Designing a minibinder against a bacterial cyclophilin-like protein

The target is a cyclophilin-like domain-containing protein from bacteria, and the sequence here may be a single domain of it. Its site spans several strands and nearby loops, where aromatic side chains mix with charged ones.

Target sequence: MRIKISHNENIIKIRLDDNESSKSLYEQLPFSVKIEDYASIEKIFYPPKKLSIKNSPDGYQAKAGDVTYYAPWGDVAIFYKGFSYADKLIRLGEITEGRDVLKKLEGVEVVVEKDEISN

Starting minibinder, 92 residues: QLFPVTPEQKELAYEALRELPRYAPYATEEIREAMKELQRAIKNGVPEKLVEVDLDLDGKNDLVILEFQRSGKVTITVNFADGTQVVIERQQ

Predicted starting complex, target first:
Amino acid sequence: MRIKISHNENIIKIRLDDNESSKSLYEQLPFSVKIEDYASIEKIFYPPKKLSIKNSPDGYQAKAGDVTYYAPWGDVAIFYKGFSYADKLIRLGEITEGRDVLKKLEGVEVVVEKDEISN
Amino acid sequence: QLFPVTPEQKELAYEALRELPRYAPYATEEIREAMKELQRAIKNGVPEKLVEVDLDLDGKNDLVILEFQRSGKVTITVNFADGTQVVIERQQ
């Protein structure tokens, strides 16, 4: 499962892992949401519906480039720095293209959609 | 009093802010707005910012205080309505 996040000419491409939470995100696409920074470590957005947490691990230690879901808050978090282990943080996948563009996206509406030309 | 908040102190404040979600069982709209207010205060170098929000979701507002001290210390203090307190402190 591959998705892209776009605003104007800025494109971020993501490869999703094969898990229930990632499938739950993929099935909601396409949508538009505001993307914002949190604490100078990650960009966050809130998908229209909370993701499934079925069979998810207890937590995760995020690395730069990881795409994650923080279940208590219901946000997708895309890390551009590493962080410590966090309970209820679920890895969804990782950025494959556009990591350098991620920091430029602040307080803007992005389109999140399936990237169907992914092989 | 007013004094210039350095980029290093702002980074310490972001480090403290990264820990604050641990004290909220889930995010309400009010909690999301409180976090945005704190982030704006850090970005703008406001030496002290107070936010009232029901952080622990017990139905009563708590007081969250972001403070930059002349010593270089940065704190986020949560005064819960039940009288308990959490202090998240960072210093170079």
């Amino acid at each position: 499962m591959r998705i892209k996040i776009s605003h104007n000419e800025n494109i971020i491409k993501i490869r999703l892992d094969d898990n229930e939470s990632s499938k739950s995100l993929y099935e909601q696409l396409p949508f538009s949401v505001k993307i914002e920074d949190y604490a100078s470590i990650e960009k966050i957005f809130y998908p229209p519906k909370k993701l499934s947490i079925k069979n998810s691990p207890d937590g995760y230690q995020a690395k730069a480039g990881d795409v994650t879901y923080y279940a208590p808050w219901g946000d997708v978090a895309i890390f551009y720095k590493g962080f410590s282990y966090a309970d209820k943080l679920i890895r969804l996948g990782e950025i494959t293209e556009g990591r350098d563009v991620l920091k430029k996206l602040e307080g803007v509406e992005v389109v999140v959609e399936k990237d169907e030309i992914s092989n | 009093q007013l004094f210039p908040v350095t980029p290093e102190q702002k980074e310490l404040a972001y480090e403290a802010l990264r820990e604050l979600p641990r004290y909220a069982p889930y995010a309400t709209e009010e909690i999301r707005e409180a976090m945005k207010e704190l982030q704006r205060a850090i970005k703008n170098g406001v030496p002290e910012k107070l936010v009232e929000v029901d952080l622990d979701l017990d139905g009563k507002n708590d007081l969250v205080i972001l403070e930059f001290q002349r010593s270089g210390k940065v704190t986020i203090t949560v005064n819960f309505a039940d009288g308990t307190q959490v202090v998240i402190e960072r210093q170079q």

Every structure and outcome here is a computer model's estimate, not a laboratory measurement. Each round mutates the best binder so far, called the reference, and compares the variant with it. Target residues are always identified as such, and all others belong to the binder.

1. How do Ala27 to Met and Arg32 to Val change affinity for the target? They are predicted to lower it. Position 27 lies in the loop between helices 1 and 2, and position 32 in helix 2. Neither the starting design nor the variant can be placed reliably on the target, so contacts cannot explain the difference. The start remains the reference.

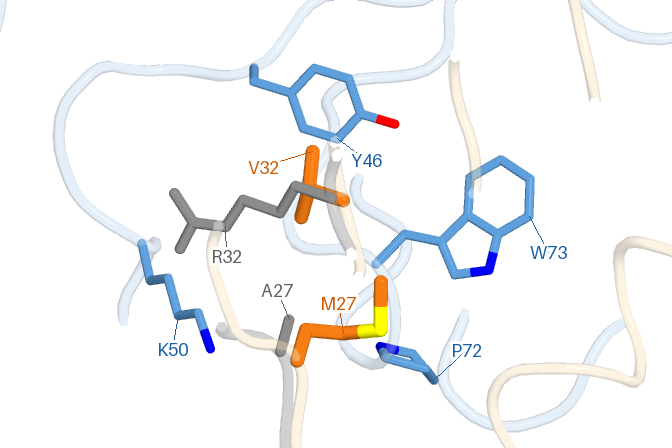
Ala27 to Met and Arg32 to Val, with the old binder overlaid on the new pose, old side chains gray, new ones orange, and target Tyr46, Lys50, Pro72 and Trp73 blue. Each close-up shows one of several predicted models, with close polar atoms joined by dashes; the description keeps to bonds found in a majority of the models.

2. Is the variant with Leu17 to Met and Pro21 to Lys worse at binding than the reference? No, it is predicted to be better. Both positions lie in helix 1, which now has a definite place on the target. Met17 rests against target Tyr38 and makes a backbone hydrogen bond to it. Lys21 lies along target Tyr38, Tyr70 and Trp73, makes a backbone hydrogen bond to that tryptophan, and forms salt bridges with target Glu42 and Asp75. Lysine seems well suited here, with a hydrocarbon stem for the rings and a positive tip for the acids, but neither mutation is tested alone. Both are carried forward.

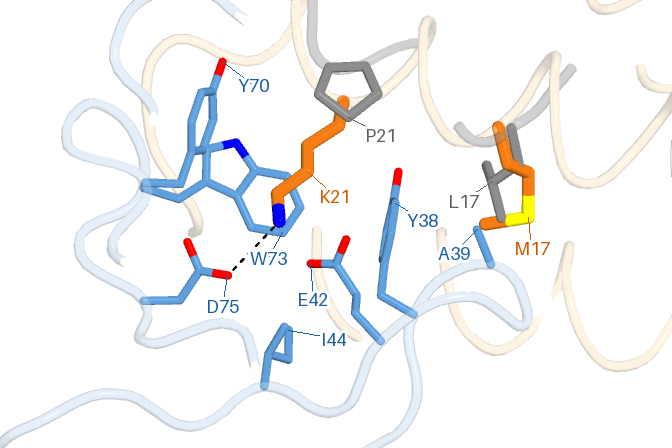
Pro21 to Lys and Leu17 to Met, with target Tyr38, Glu42, Tyr70, Trp73 and Asp75.

3. Does the variant with Tyr14 to Ile and Arg22 to Leu bind less well than the reference? Yes, far less well in the prediction. In the reference's helix 1, Tyr14 covers target Ala39 and Ser40, while Arg22 only grazes target Tyr70, Phe83, Ala86 and Asp87. The variant has no dependable placement, so the damage cannot be traced to either position. Both mutations are dropped.

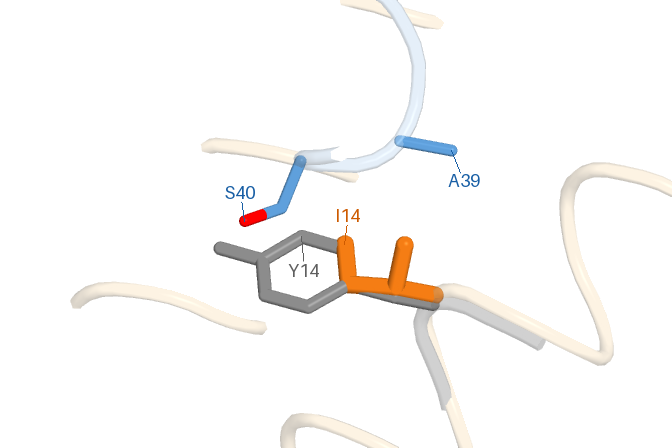
Tyr14 to Ile, with the variant overlaid on the earlier pose beside target Ala39 and Ser40.

4. How does Tyr26 to Asp change affinity? It is predicted to raise it greatly. The loop tyrosine only brushes target Pro72 and Trp73, whereas aspartate forms a salt bridge with target Lys50. The gain plausibly comes from trading an underused ring for a charge that complements the nearby surface. Asp26 joins the reference.

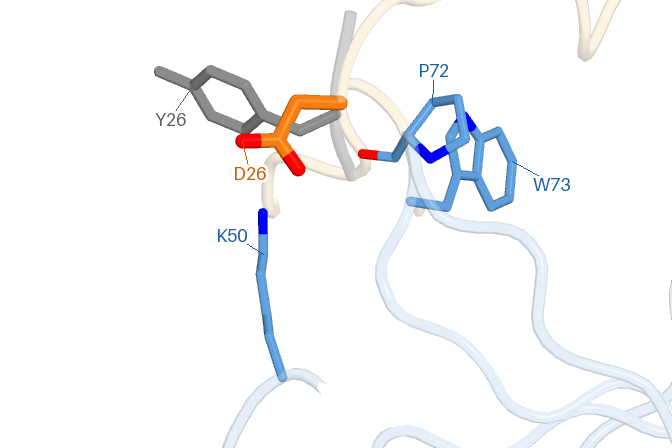
Tyr26 to Asp, with target Lys50, Pro72 and Trp73.

5. Is the variant with Lys21 to Pro and Ala27 to Ser a worse binder? Yes, it is predicted to be far worse. Proline still meets target Tyr38, Tyr70 and Trp73, but cannot form the salt bridges to target Glu42 and Asp75, and it may strain the helix. Ser27 keeps alanine's contact with target Trp73 but loses target Tyr46. Either loss could matter, and the reference stands.

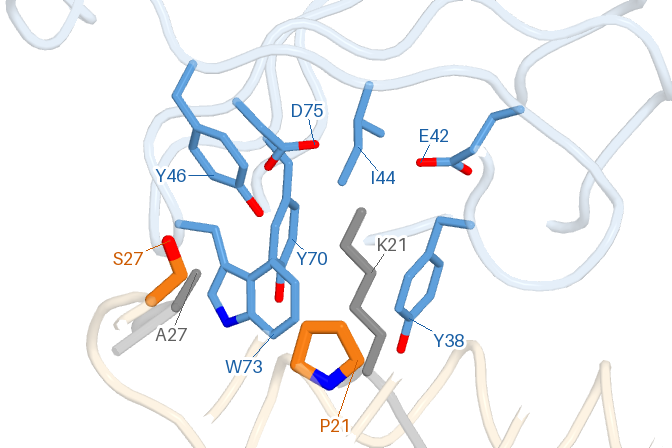
Lys21 to Pro and Ala27 to Ser, with target Glu42, Tyr46, Trp73 and Asp75.

6. Does the variant with Asp26 to Ile and Gln39 to His bind less well? Yes, its computed binding is much weaker. Isoleucine gives up the salt bridge to target Lys50 and scarcely reaches target Pro72 and Trp73. In helix 2, Gln39 lies against target Tyr38 and hydrogen-bonds to the backbone of target Ala39. Histidine instead contacts target Asp37 and Ala39 and hydrogen-bonds to target Ser40. Helix 1 contacts shift too, with Arg18 leaving target Ala39 and Ile41 for target Tyr38. The new contacts apparently fail to repay the losses, and neither mutation is kept.

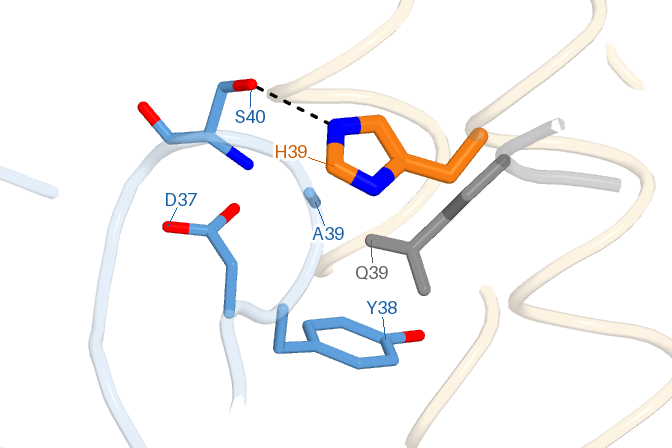
Gln39 to His, with target Asp37, Tyr38, Ala39 and Ser40.

7. What do Pro25 to Ala and Ala27 to Leu do to affinity? They are expected to lower it sharply. Position 25 still skims target Pro72, and position 27 still meets target Tyr46 and Trp73, but Ala24 loses its backbone hydrogen bond to target Trp73. Removing a rigid proline or adding bulk at 27 may reshape the loop. The reference is unchanged.

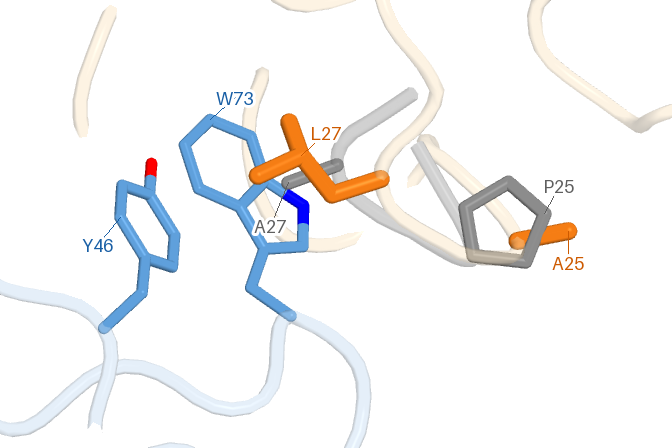
Ala27 to Leu and Pro25 to Ala, with target Tyr46 and Trp73.

8. Is the Ile31 to Val variant worse at binding than the reference? Yes, it is modelled as worse. This helix 2 residue goes from a marginal contact with target Trp73 to a fuller one, despite being smaller. The contacts therefore do not explain the result. Ile31 stays.

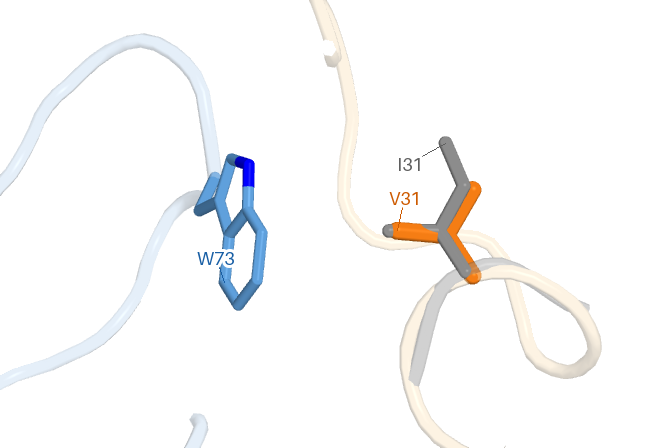
Ile31 to Val, with target Trp73.

9. Does the Tyr14 to Asn variant bind less well? Yes, predicted binding falls steeply. The smaller asparagine keeps contact with target Ala39 but loses target Ser40. Arg18 gives up its hydrogen bond to the backbone of target Ala39, and Asp26 loses its salt bridge to target Lys50. Arg18 also moves away from the like charge of target Lys81, pairs with target Glu42 and touches target Phe79, but these apparent gains seem insufficient. The variant is set aside.

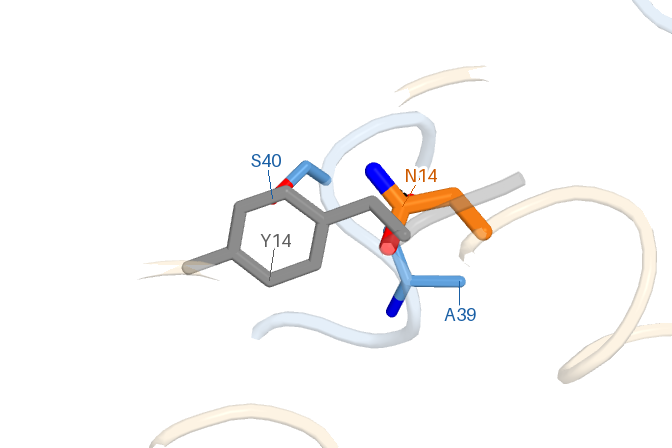
Tyr14 to Asn, with target Ala39 and Ser40.

10. How do Lys21 to His and Arg22 to Lys change affinity? They are predicted to reduce it greatly. In the reference, Lys21 bridges to target Glu42 and Asp75, and Arg22 hydrogen-bonds to the backbone of target Tyr85. The variant finds no convincing position on the target. Histidine is shorter than lysine and mostly uncharged, so it may serve those acids poorly, though the change at 22 could contribute. Neither is kept.

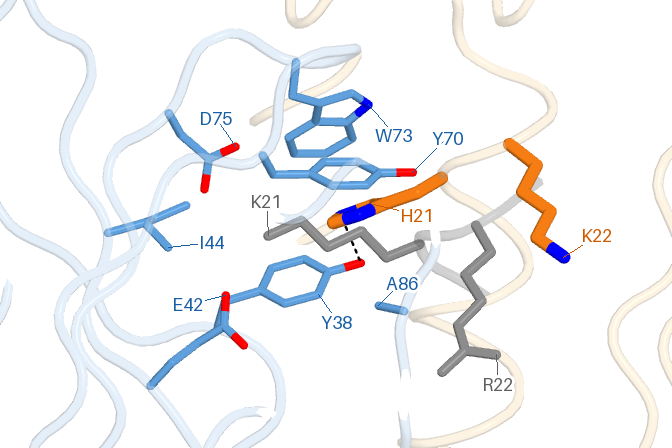
Lys21 to His and Arg22 to Lys, with target Glu42, Tyr70, Trp73, Asp75 and Ala86.

11. Is the Glu11 to Lys variant a worse binder? Yes, it is predicted to be worse. Glu11, in helix 1, forms a salt bridge with target Lys81, while lysine makes no lasting contact with the target. Reversing the charge probably removes a useful attraction, so Glu11 stays.

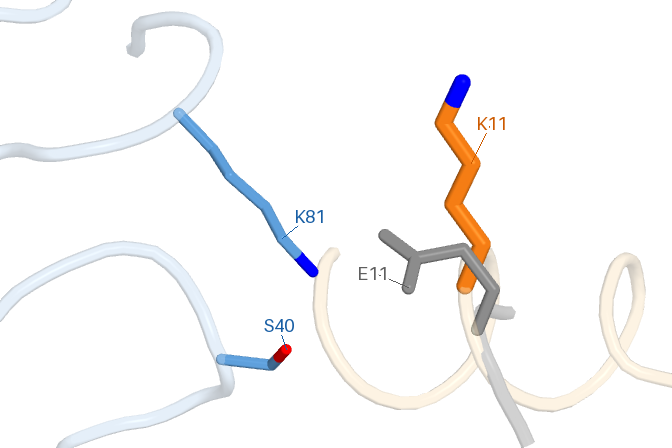
Glu11 to Lys, with target Ser40 and Lys81.

12. Does the variant with Met17 to Leu and Pro25 to Lys bind less well? Yes, less well in the model. Leucine keeps the backbone hydrogen bond to target Tyr38, but its packing moves from that residue to target Ala39. Lys25, like proline, hardly reaches target Pro72. Unbranched methionine may fit the ring better, or the loop may miss its proline. Both mutations are discarded.

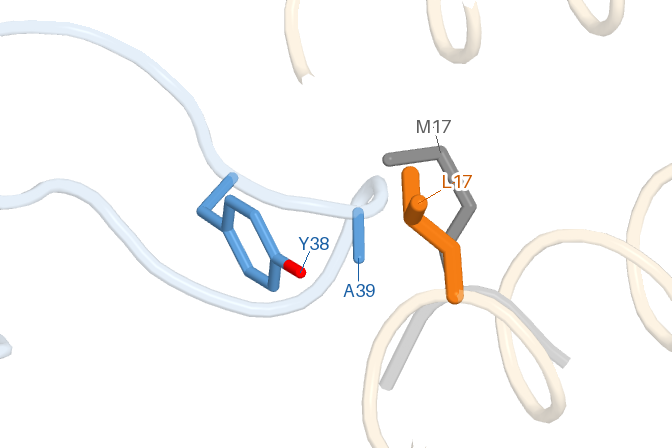
Met17 to Leu, with target Tyr38 and Ala39.

13. What do Lys21 to Tyr and Arg32 to Trp do to affinity? Computed affinity drops a long way. Tyr21 meets target Tyr70, Trp73 and Phe83, but loses target Tyr38 and the salt bridges to target Glu42 and Asp75. Trp32 contacts target Tyr38 and Ile44 in place of target Tyr46, and Asp26 parts from target Lys50. Added aromatic surface seems a poor substitute for the charge pairs. The reference holds.

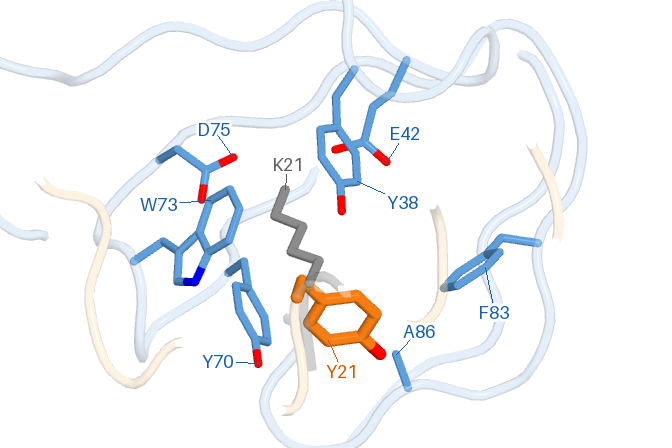
Lys21 to Tyr, with target Glu42, Tyr70, Trp73, Asp75 and Phe83.

14. Is the variant with Lys21 to Arg and Asp26 to Pro worse at binding? Yes, far worse by prediction. Arginine preserves lysine's aromatic contacts and salt bridges, and makes a backbone hydrogen bond to target Trp73. Pro26 leans on that tryptophan but gives up the salt bridge to target Lys50. The visible loss is at position 26, although arginine's bulkier tip may also carry a cost. Neither goes forward.

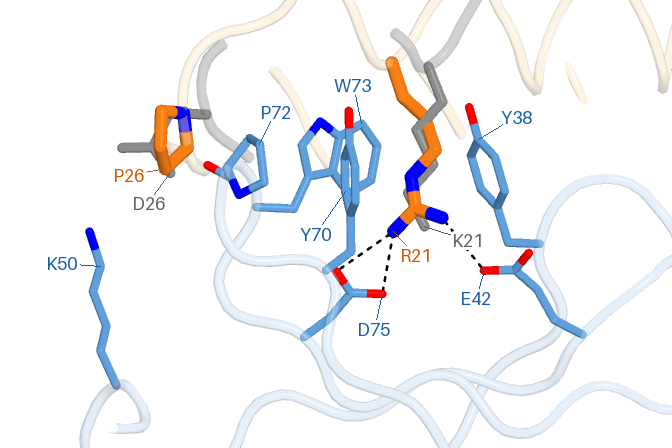
Lys21 to Arg and Asp26 to Pro, with target Glu42, Lys50, Trp73 and Asp75.

15. Does the variant with Lys21 to Arg and Pro25 to Lys bind less well? Yes, it is expected to bind much less well. Arginine again keeps lysine's partners, and position 25 stays at the fringe of target Pro72. Yet Asp26, though unchanged, loses its salt bridge to target Lys50. A neighboring lysine might distract the aspartate or loosen the loop, but arginine cannot be ruled out as a cause. The reference stays.

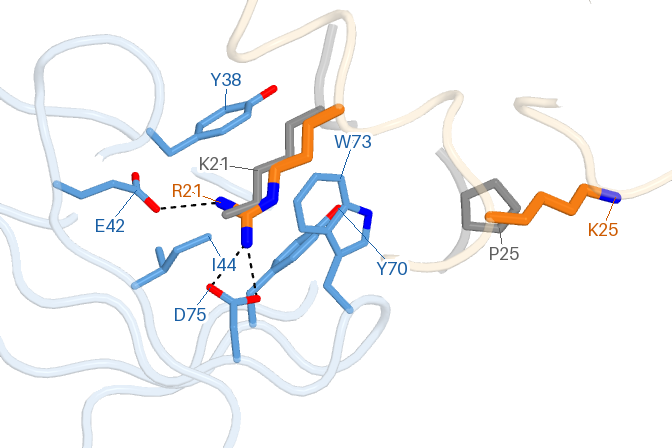
Lys21 to Arg and Pro25 to Lys, with target Tyr38, Glu42, Trp73 and Asp75.

16. How do Tyr14 to Asn and Arg18 to Met change affinity? They are predicted to raise it. Arg18, in helix 1, contacts target Ala39, Ile41 and Phe83, but holds its positive charge near target Lys81. Neutral methionine gives up the hydrogen bond to the backbone of target Ala39, keeps the packing and extends it to target Tyr38, Glu42 and Phe79. Glu15 gains contact with target Phe83, while Asn14 again loses target Ser40. This variant differs from that of round 9 only at position 18, so Met18 accounts for the turnaround, probably through better packing and relief of repulsion. Both mutations enter the reference.

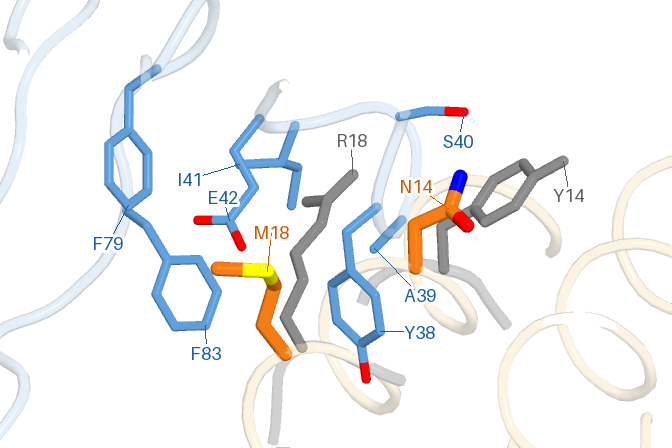
Arg18 to Met and Tyr14 to Asn, with target Tyr38, Ala39, Ile41, Phe79 and Phe83.

17. Is the variant with Ala27 to Asp and Arg32 to Glu worse than this reference? Yes, its modelled binding is far worse. Ala27 normally nestles against target Tyr46 and Trp73, and Arg32 also lies on that tyrosine. The variant cannot be positioned with confidence. Acidic groups are costly to strip of water and may suit this aromatic patch poorly. Both mutations are dropped.

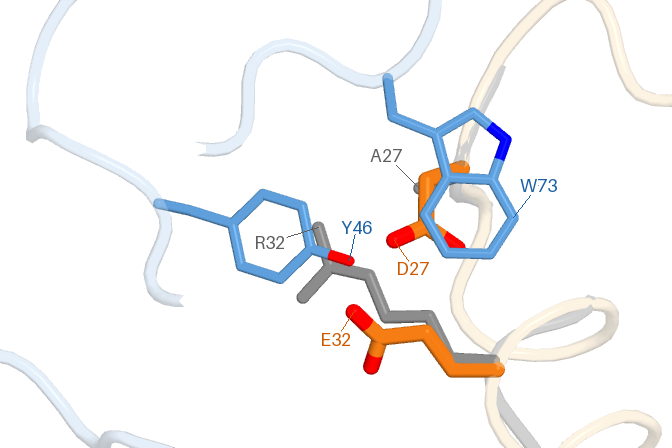
Ala27 to Asp and Arg32 to Glu, with the variant overlaid on the earlier pose beside target Tyr46 and Trp73.

18. Does the variant with Asn14 to Ile and Gln39 to Leu bind less well? Yes, the predicted loss is large. In the reference, Asn14 touches target Ala39, and Gln39 hydrogen-bonds to that residue's backbone, which a leucine side chain cannot do. As in round 3, a variant carrying Ile14 has no reliable placement, but each time another mutation could be responsible. Neither change is kept.

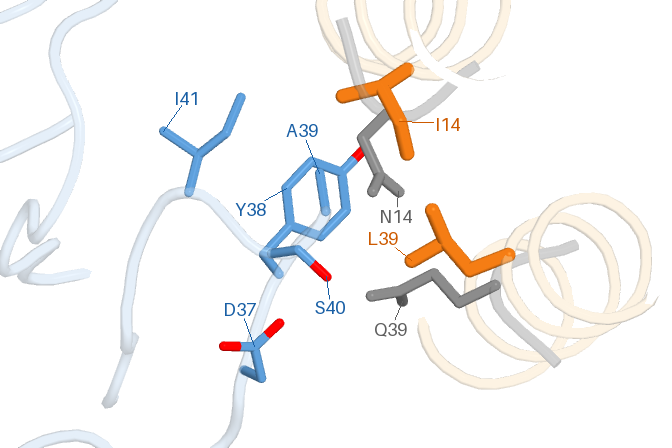
Gln39 to Leu and Asn14 to Ile, with target Tyr38, Ala39 and Ser40.

19. How does Met35 to Tyr change affinity? It is predicted to lower it. Either side chain reaches from helix 2 to target Tyr38 and Trp73, so the contacts offer no clear explanation. Flexible methionine may simply fit against these rings more easily than a rigid tyrosine. Met35 stays.

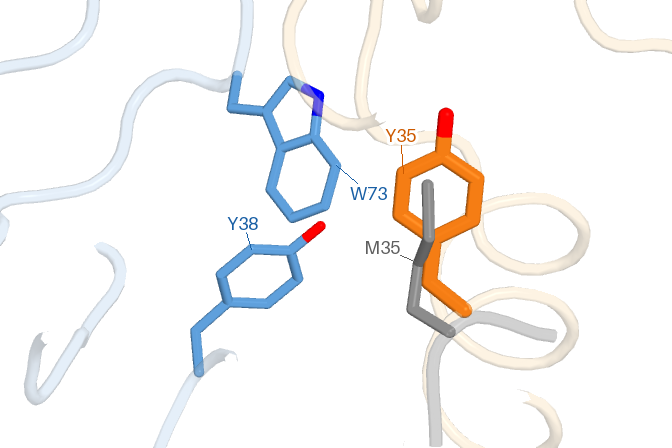
Met35 to Tyr, with target Tyr38 and Trp73.

The best design overall is the variant from round 16. It carries Tyr14 to Asn, Leu17 to Met, Arg18 to Met, Pro21 to Lys and Tyr26 to Asp. Its interface is modelled with confidence, and it is predicted to bind far better than the start.

Final sequence: QLFPVTPEQKELANEAMMELKRYAPDATEEIREAMKELQRAIKNGVPEKLVEVDLDLDGKNDLVILEFQRSGKVTITVNFADGTQVVIERQQ

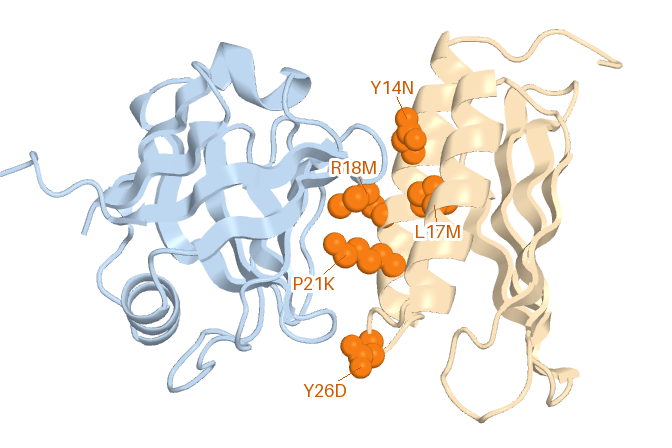
The whole final complex, with the target pale blue, the binder pale orange and side chains that differ from the start as orange spheres.

For this target, the predictions favor nonpolar packing around its Tyr38 and Trp73, supported by matching charges. On helix 1, they favor lysine at 21, lying along the rings and reaching target Glu42 and Asp75. Every replacement there fares far worse, even arginine, though each comes with a second mutation. They also favor flexible, uncharged methionine at 18, against target Ile41, Phe79 and Phe83, and less certainly at 17. On helix 2, the preferred residues are Ile31 and Met35 beside target Trp73, with Arg32 on target Tyr46 and Gln39 offering a hydrogen bond to the backbone of target Ala39.

Around that center, the predictions favor a loop with Pro25 and a small Ala27, and acids at 11 and 26. Single mutations support both acids, although their salt bridges to target Lys81 and Lys50 are not among the final design's contacts, which do include one from Lys36 to target Glu36. The changes to avoid, as modelled, are positive charge near target Lys81, acids against target Tyr46 and Trp73, loss of the charge at 21, and asparagine in place of Tyr14 while position 18 is still arginine.